The target was a copper amine oxidase-like N-terminal domain-containing protein from Bacillales: MQPLVKKIEASVISISVQSGLGIIETTSERDDSKTIVFQVTAETPLMTKDGQRLGVSAIPVKGKITVYVDSLTPLTMIQPPHVVPLLVIFEQYGKKGEVSVGVFDDRLFSDQLKLKLHVGSKTEIVDLTGKRVNSDMLVGRLLFVFYDKATRSKPVQANPMKIIVTNLKEN

The starting binder was a 64-residue minibinder: MSDAELEAEFEKLLQQAINLFRAFVRYARERGGDGDPSDEEARAFAAQLLRVYWRRFQAILEQR

Modelled complex:
Amino acid sequence: MQPLVKKIEASVISISVQSGLGIIETTSERDDSKTIVFQVTAETPLMTKDGQRLGVSAIPVKGKITVYVDSLTPLTMIQPPHVVPLLVIFEQYGKKGEVSVGVFDDRLFSDQLKLKLHVGSKTEIVDLTGKRVNSDMLVGRLLFVFYDKATRSKPVQANPMKIIVTNLKEN
Amino acid sequence: MSDAELEAEFEKLLQQAINLFRAFVRYARERGGDGDPSDEEARAFAAQLLRVYWRRFQAILEQR
């Protein structure tokens, strides 16, 4: 069974910005001989793990990023791989939070993550373009869930600060 | 959403995809000795862009 997204951890070699596009040249943390190029636009979600949005120019050379990409993205047909990401997380030192990625049922439970969500009035719910969406969009779609505090229970329970809703779905 | 609004959203997405493809070609020219990406590489990246932007357009259709 293939997951809906791949997670890539990388260190920034260079960033260039031209005509509103960001080109992020990186090395993979798993294999520092492997270069991966990420292409981002102004609409690409780019943030710290507490959900604070930032511009691509805020990421320093040698900065560490975690990149989420569609699992169907081929990484071997172009050298170096060129990838349009779903979400970029800058792993800024001192930022709190955790990002969990998964599909939730009508009880807002993910069996894969063993995680139950409690969505409140303060939870920011947006799509990949940053547009606010209704909480009824949460069920059955791949979510990026940003939370700081979670219980030690089974399942783990969290009150997320932010949820990014995608249109990726399990069949 | 009106037909005009839907068409405007599609044009915006198409322009974003074109801009990403141009950036890809520029990268290859700056890094490669022969200039342009191979036909196989160009098709692979275009296919990635098609998948990305089709999904974004589908999300717009779902919100109608």
């Amino acid at each position: 069974m293939q997951p809906l997204v791949k997670k890539i951890e990388a260190s920034v070699i260079s960033i260039s910005v031209q005509s509103g596009l960001g080109i992020i040249e990186t090395t993979s943390e798993r294999d520092d001989s492997k270069t991966i190029v990420f292409q981002v636009t102004a609409e690409t979600p780019l943030m710290t793990k507490d959900g604070q949005r930032l511009g691509v120019s805020a990421i320093p050379v040698k900065g560490k990023i975690t990149v989420y990409v569609d699992s169907l993205t081929p990484l071997t047909m172009i050298q170096p791989p060129h990838v349009v990401p779903l979400l970029v997380i800058f792993e800024q030192y001192g930022k709190k939070g955790e990002v969990s990625v998964g599909v939730f049922d009508d009880r807002l439970f993910s069996d894969q993550l063993k995680l139950k969500l409690h969505v409140g009035s303060k939870t920011e719910i947006v799509d990949l373009t940053g547009k606010r969406v209704n909480s009824d969009m949460l069920v059955g779609r791949l979510l990026f869930v940003f939370y700081d505090k979670a219980t030690r229970s089974k399942p783990v329970q969290a009150n997320p600060m932010k949820i990014i809703v995608t249109n990726l779905k399990e069949n | 959403m009106s037909d005009a609004e839907l068409e405007a959203e599609f044009e915006k997405l198409l322009q974003q995809a074109i801009n990403l493809f141009r950036a890809f070609v520029r990268y290859a020219r700056e890094r490669g000795g022969d200039g342009d990406p191979s036909d196989e590489e160009a098709r692979a990246f275009a296919a990635q862009l098609l998948r990305v932007y089709w999904r974004r357009f589908q999300a717009i259709l779902e919100q109608r």

The binder laid two helices across the target's strands and loops. The site included hydrophobic target residues L21, I78 and V84, polar Q39 and H82, and acidic E25, E43 and D70. All structures and binding outcomes here were computed, not measured. Each step altered the reference, the best design so far, and changes were carried forward only when the prediction improved.

## Step 1: Q63R

Q63, near the end of the binder's second helix, hydrogen-bonded to target K131. With Q63R, the complex was predicted to be more stable, and this variant became the reference. The arginine formed a salt bridge with target D127, hydrogen-bonded to T129 and rested against K131. Pairing with the acid probably outweighed the loss of a distant salt bridge between binder K12 and target E43.

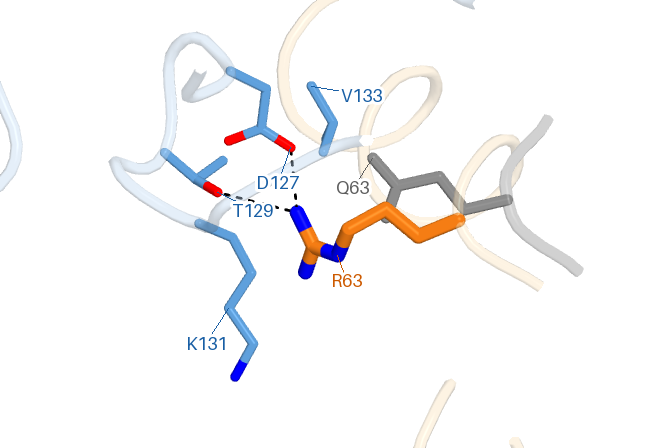
Q63R, with the old side chain gray, the new one orange, and target D127, T129, K131 and V133 blue. Throughout, dashed lines are the polar contacts of just the one model drawn; some don't hold up in repeat predictions, and the text doesn't count them.

## Step 2: A23H/A28H/F45Y

In the binder's first helix, A23 grazed target L21, I23 and Q39, while A28 had no lasting contact. F45, in the second, lay against target Q39, I78, H82 and V84. The variant was predicted to gain affinity and became the reference.

Binder H23 and Y45 both hydrogen-bonded to target Q39, and H23 also pressed against target I23. Binder H28 only brushed target Q79. Giving the Q39 amide two polar partners plausibly helped, although this step did not separate the changes.

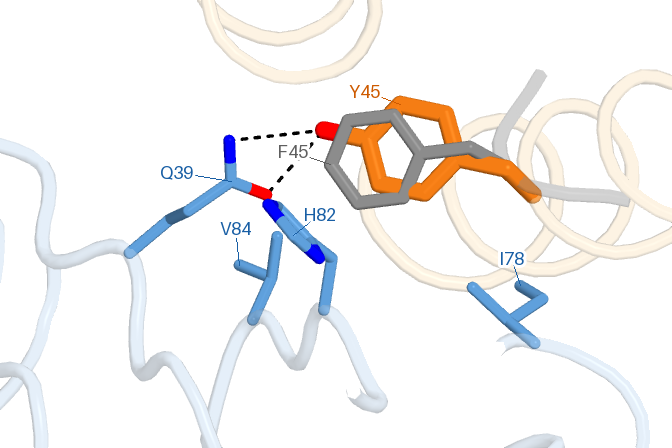
F45Y beside target Q39, I78, H82 and V84.

## Step 3: Q48Y

Binder Q48, in the second helix, hydrogen-bonded to the backbone of target H82 and V84 and touched P74 and V83. In the model, Q48Y disfavored complex formation and was dropped. The tyrosine spread across target T73, P74, V83 and V84 but lost the bond to H82. Extra packing apparently could not replace an amide that held the backbone at both residues.

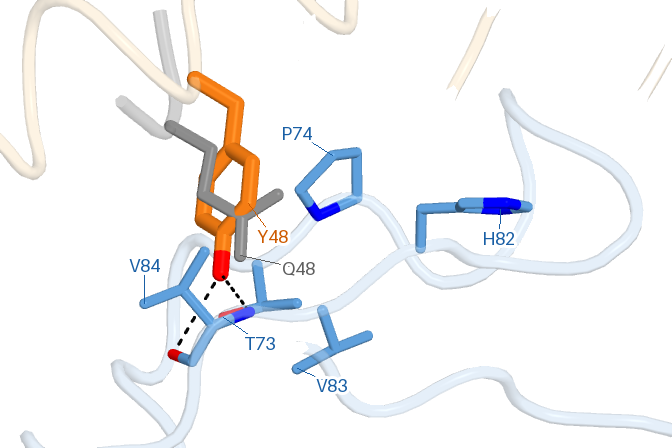
Q48Y beside target T73, P74, H82, V83 and V84.

## Step 4: N19D/A47R/Q48Y

Binder N19, in the first helix, bonded to the backbone of target S19 and touched L21. Binder A47 had no steady partner, and Q48 held the target backbone. Together the changes weakened predicted binding. Binder D19 lost the bond to target S19, R47 found no partner, and Y48 again missed target H82. Lost backbone bonds were a likely cause.

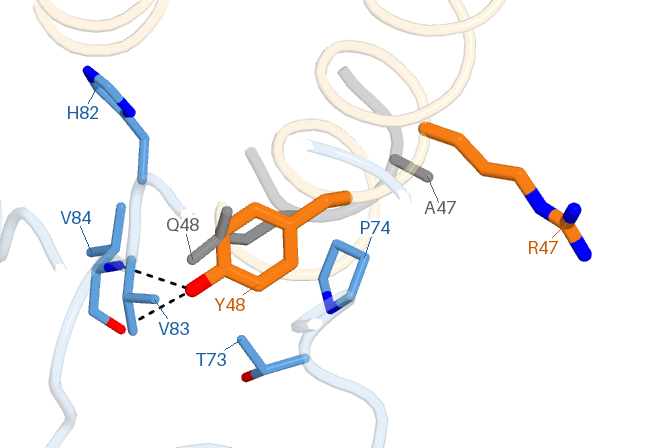
Q48Y and A47R with target T73, P74, H82, V83 and V84.

## Step 5: G33P

G33 sat in the binder's connecting loop, without a lasting target contact. Grafting G33P onto the reference left its modelled grip about the same, so glycine stayed. Proline did not engage the target either, and the loop seemed to tolerate its stiffness.

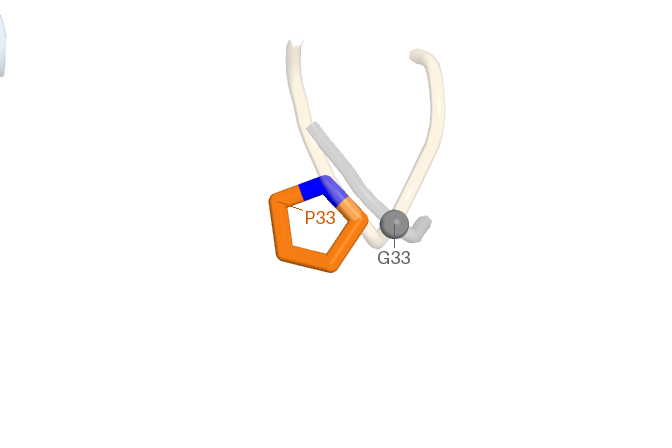
G33P, with no target residue near enough to draw.

## Step 6: N19D/H28D/Q58E/A59G

Of these binder residues, only N19 had firm contacts, with target S19 and L21. H28 skimmed target Q79, while Q58 and A59 lay near target N167. Relative to the reference, predicted affinity was sharply lowered. Binder D19 lost its backbone bond, and the other new residues gained nothing. Glycine may also have destabilized the second helix, where binder R56 let go of target T41 and E43.

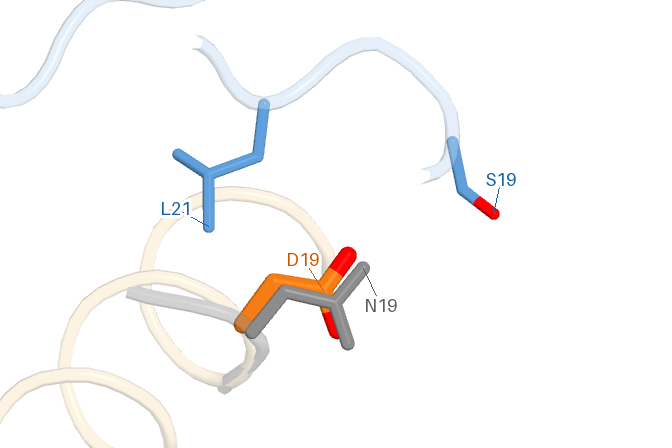
N19D beside target S19 and L21.

## Step 7: Q16Y/F24I/R55V

Binder Q16 hydrogen-bonded to target E43, and F24 leaned on target I78 and H82. Binder R55 paired with target D70 and lay along L128, N167 and L168. With these changes, the complex was expected to be far less stable.

Binder Y16 traded its hydrogen bond for contact with target T41, I24 scarcely reached its neighbors, and V55 kept only a bond from its backbone to target N167. The short, branched replacements at 24 and 55 probably lacked reach, and valine offered no charge.

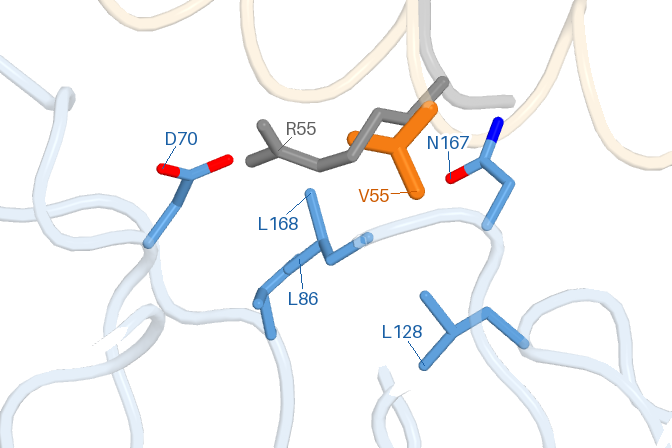
R55V beside target D70, L128, N167 and L168.

## Step 8: K12R/L13M/F24W/R63H

Binder K12 and L13 only grazed target E43. F24 lay on target I78 and H82, and R63 engaged target D127, T129 and K131. The variant gained predicted affinity, and all four changes entered the reference.

Binder R12 formed a salt bridge with target E43, W24 kept the old ring's partners, and M13 had none. Binder H63 hydrogen-bonded to target D127 and touched K131 and V133. The new salt bridge was a plausible contributor, but no change was tested alone.

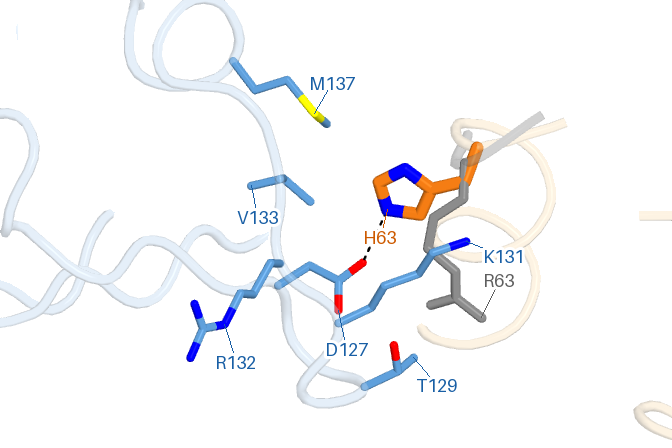
R63H beside target D127, T129, K131 and V133.

## Step 9: E41F

E41, early in the binder's second helix, made glancing contact with target M77 and I78. E41F was predicted to disfavor complex formation strongly. No reliable bound arrangement emerged, so contacts could not explain the loss. Having hydrophobic target residues nearby was evidently not enough to suit a phenylalanine.

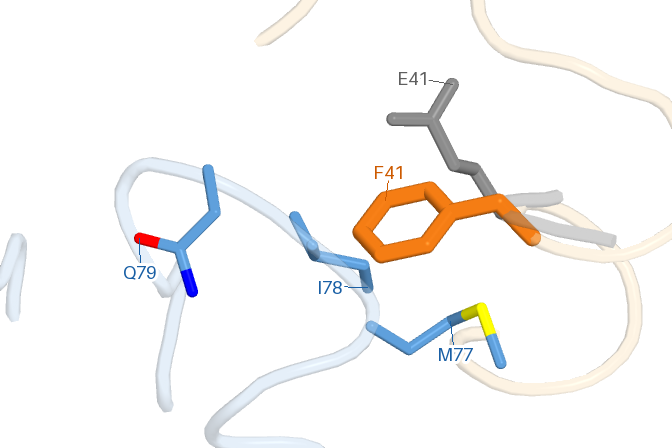
E41F laid onto the earlier design's pose, near target M77, I78 and Q79.

## Step 10: R12F/Q16K/R55K/E62D

Binder R12 and Q16 both engaged target E43, while R55 and E62 formed salt bridges with target D70 and R141, respectively. The combination greatly weakened computed binding, and the binder could not be placed with confidence. Removing one charge and shortening two charged side chains may have disrupted all three bridges, though no contacts were available to check this.

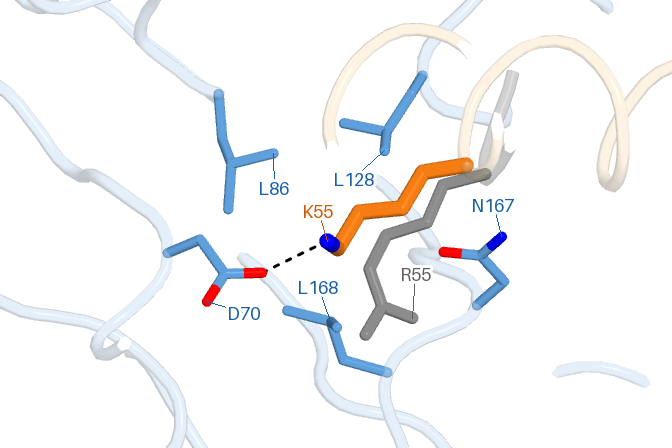
R55K with target D70, L128, N167 and L168.

## Step 11: N19L/Y27N/R55Y

Binder N19 bonded to target S19, and R55 paired with target D70. Binder Y27 hydrogen-bonded to target E25 and nestled against V37, P80 and H82. Grafting in these changes loosened the predicted grip considerably.

Binder L19 lost the hydrogen bond, and N27 made only a bond to target H82. Binder Y55 packed against the target and hydrogen-bonded to its D70, but could not form a salt bridge. Losing the ring at 27 and the charge at 55 may both have mattered.

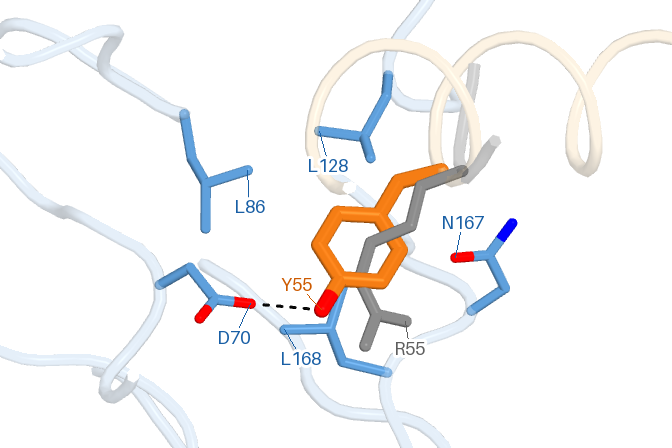
R55Y beside target D70, L86, N167 and L168.

## Step 12: R22E/W24F/H63R

Binder R22 had no steady contact, W24 lay on target I78 and H82, and H63 bonded to target D127. Computed affinity was neither clearly raised nor lowered, and the reference stood. Binder E22 remained free, F24 kept the same partners, and R63 restored the salt bridge with target D127. Positions 24 and 63 seemed to accept either residue, hinting that step 8 owed more to K12R or L13M.

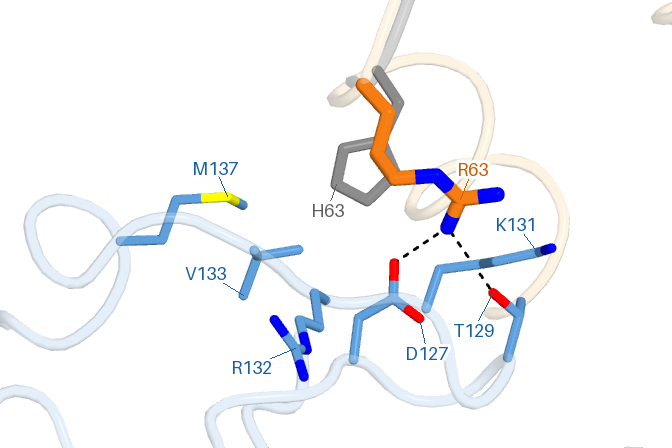
H63R beside target D127, T129, K131 and V133.

## Step 13: N19S/R51M/A59S

Binder N19 bonded to the backbone of target S19, R51 rested on target L72, and A59 skimmed target D127, T129 and N167. With these changes, the modelled complex was much less stable. The binder's serine at 19 lost the backbone bond, perhaps for lack of length, M51 shifted onto target D70 and T73, and S59 added nothing. Binder Q48 also lost its bond to target V84, suggesting a wider disturbance.

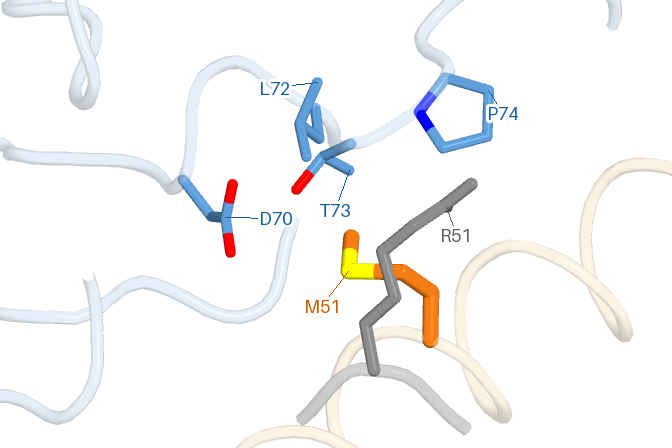
R51M beside target D70, L72, T73 and P74.

## Step 14: Q48K

Binder Q48 still touched target P74 and bonded to the backbone of H82 and V84. Q48K heavily disfavored complex formation in the prediction, leaving no trustworthy structure to inspect. One possible reason was that lysine only donates hydrogen bonds, whereas glutamine can both donate to and accept from a backbone.

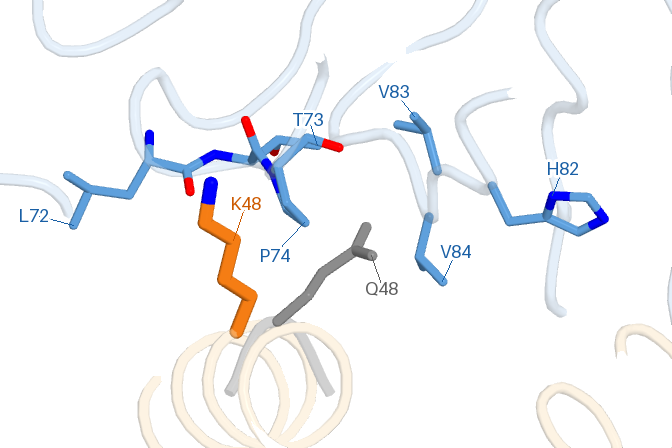
Q48K laid onto the earlier design's pose, near target P74, H82, V83 and V84.

## Step 15: H23A

Binder H23 pressed on target I23 and hydrogen-bonded to Q39. The H23A variant was predicted to lose much of its affinity. Alanine hardly reached the target, and binder N19 and Q48 each lost a backbone bond. This lone reversal showed that histidine mattered in the reference, probably by filling space and steadying the surrounding interface.

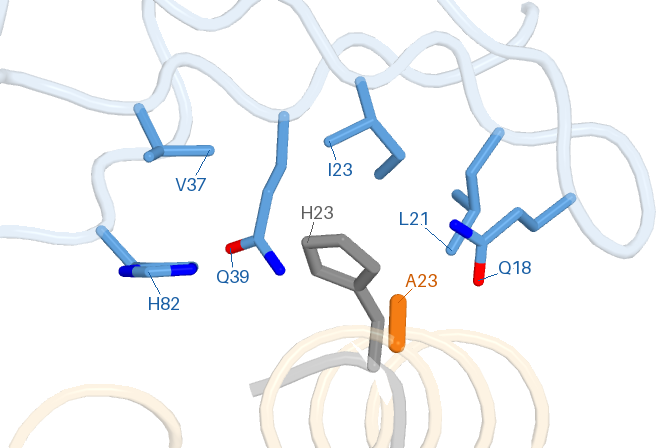
H23A beside target Q18, L21, I23 and Q39.

## Step 16: R12E/Q48H/R55E

Binder R12 and R55 paired with target E43 and D70, and Q48 held the target backbone. The changes severely weakened predicted binding. Both salt bridges vanished, and binder E12 sat close to the like charge of target E43. Binder H48, like tyrosine earlier, bonded to target V84 but not H82. Charge repulsion probably compounded the lost bonds.

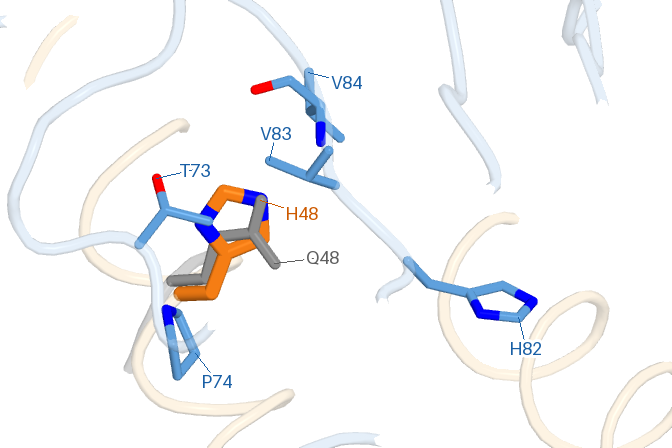
Q48H beside target P74, H82, V83 and V84.

## Step 17: L20Y/V52A/E62D

Binder L20 sat among target L21, Q39, T41 and V84. V52 also touched target V84, and E62 paired with target R141. Adding these changes to the reference greatly loosened its expected grip. Binder Y20 kept leucine's partners, but A52 hardly reached target V84, and D62 lost the salt bridge. The shortened side chains offered the simplest explanation, though strain from the tyrosine could not be excluded.

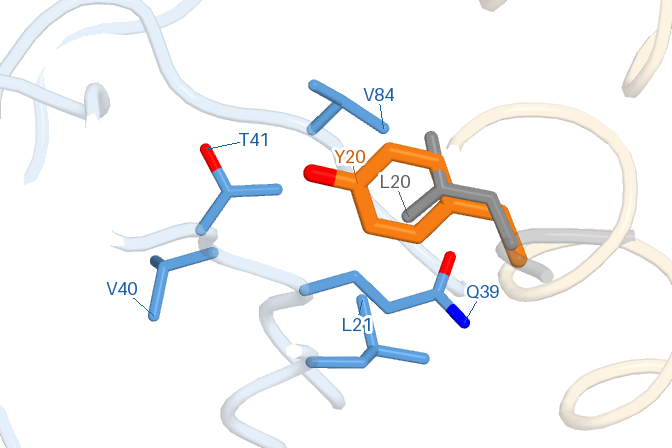
L20Y beside target L21, Q39, T41 and V84.

## What the target wanted

The best design came from step 8 and carried K12R/L13M/A23H/F24W/A28H/F45Y/Q63H. It was predicted to bind far better than the start, with a confidently modelled interface.

Its sequence was: MSDAELEAEFERMLQQAINLFRHWVRYHRERGGDGDPSDEEARAYAAQLLRVYWRRFQAILEHR

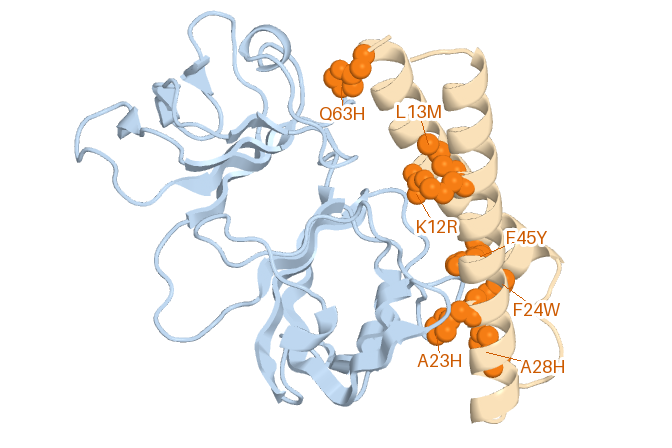
The final complex, with the target pale blue, the binder pale orange, and side chains that differ from the start as orange spheres.

At the center, the predictions favored well-fitted polar side chains: binder H23 and Y45 around target Q39, Q48 on the backbone of target H82 and V84, and N19 on the backbone of target S19. The evidence was clearest for H23 and Q48, which were each replaced alone. Packing came from binder L20 and V52 against target V84, and from aromatic rings at 24, 27 and 45 around target H82.

Farther out, the predictions favored long side chains of complementary charge, with binder R12, R55 and E62 facing target E43, D70 and R141, although these were changed only in groups. Arginine or histidine at 63 suited target D127. The predictions argued against placing acids opposite the target's acids, shortening side chains that reached a partner, replacing glutamine at 48, and putting phenylalanine at 41.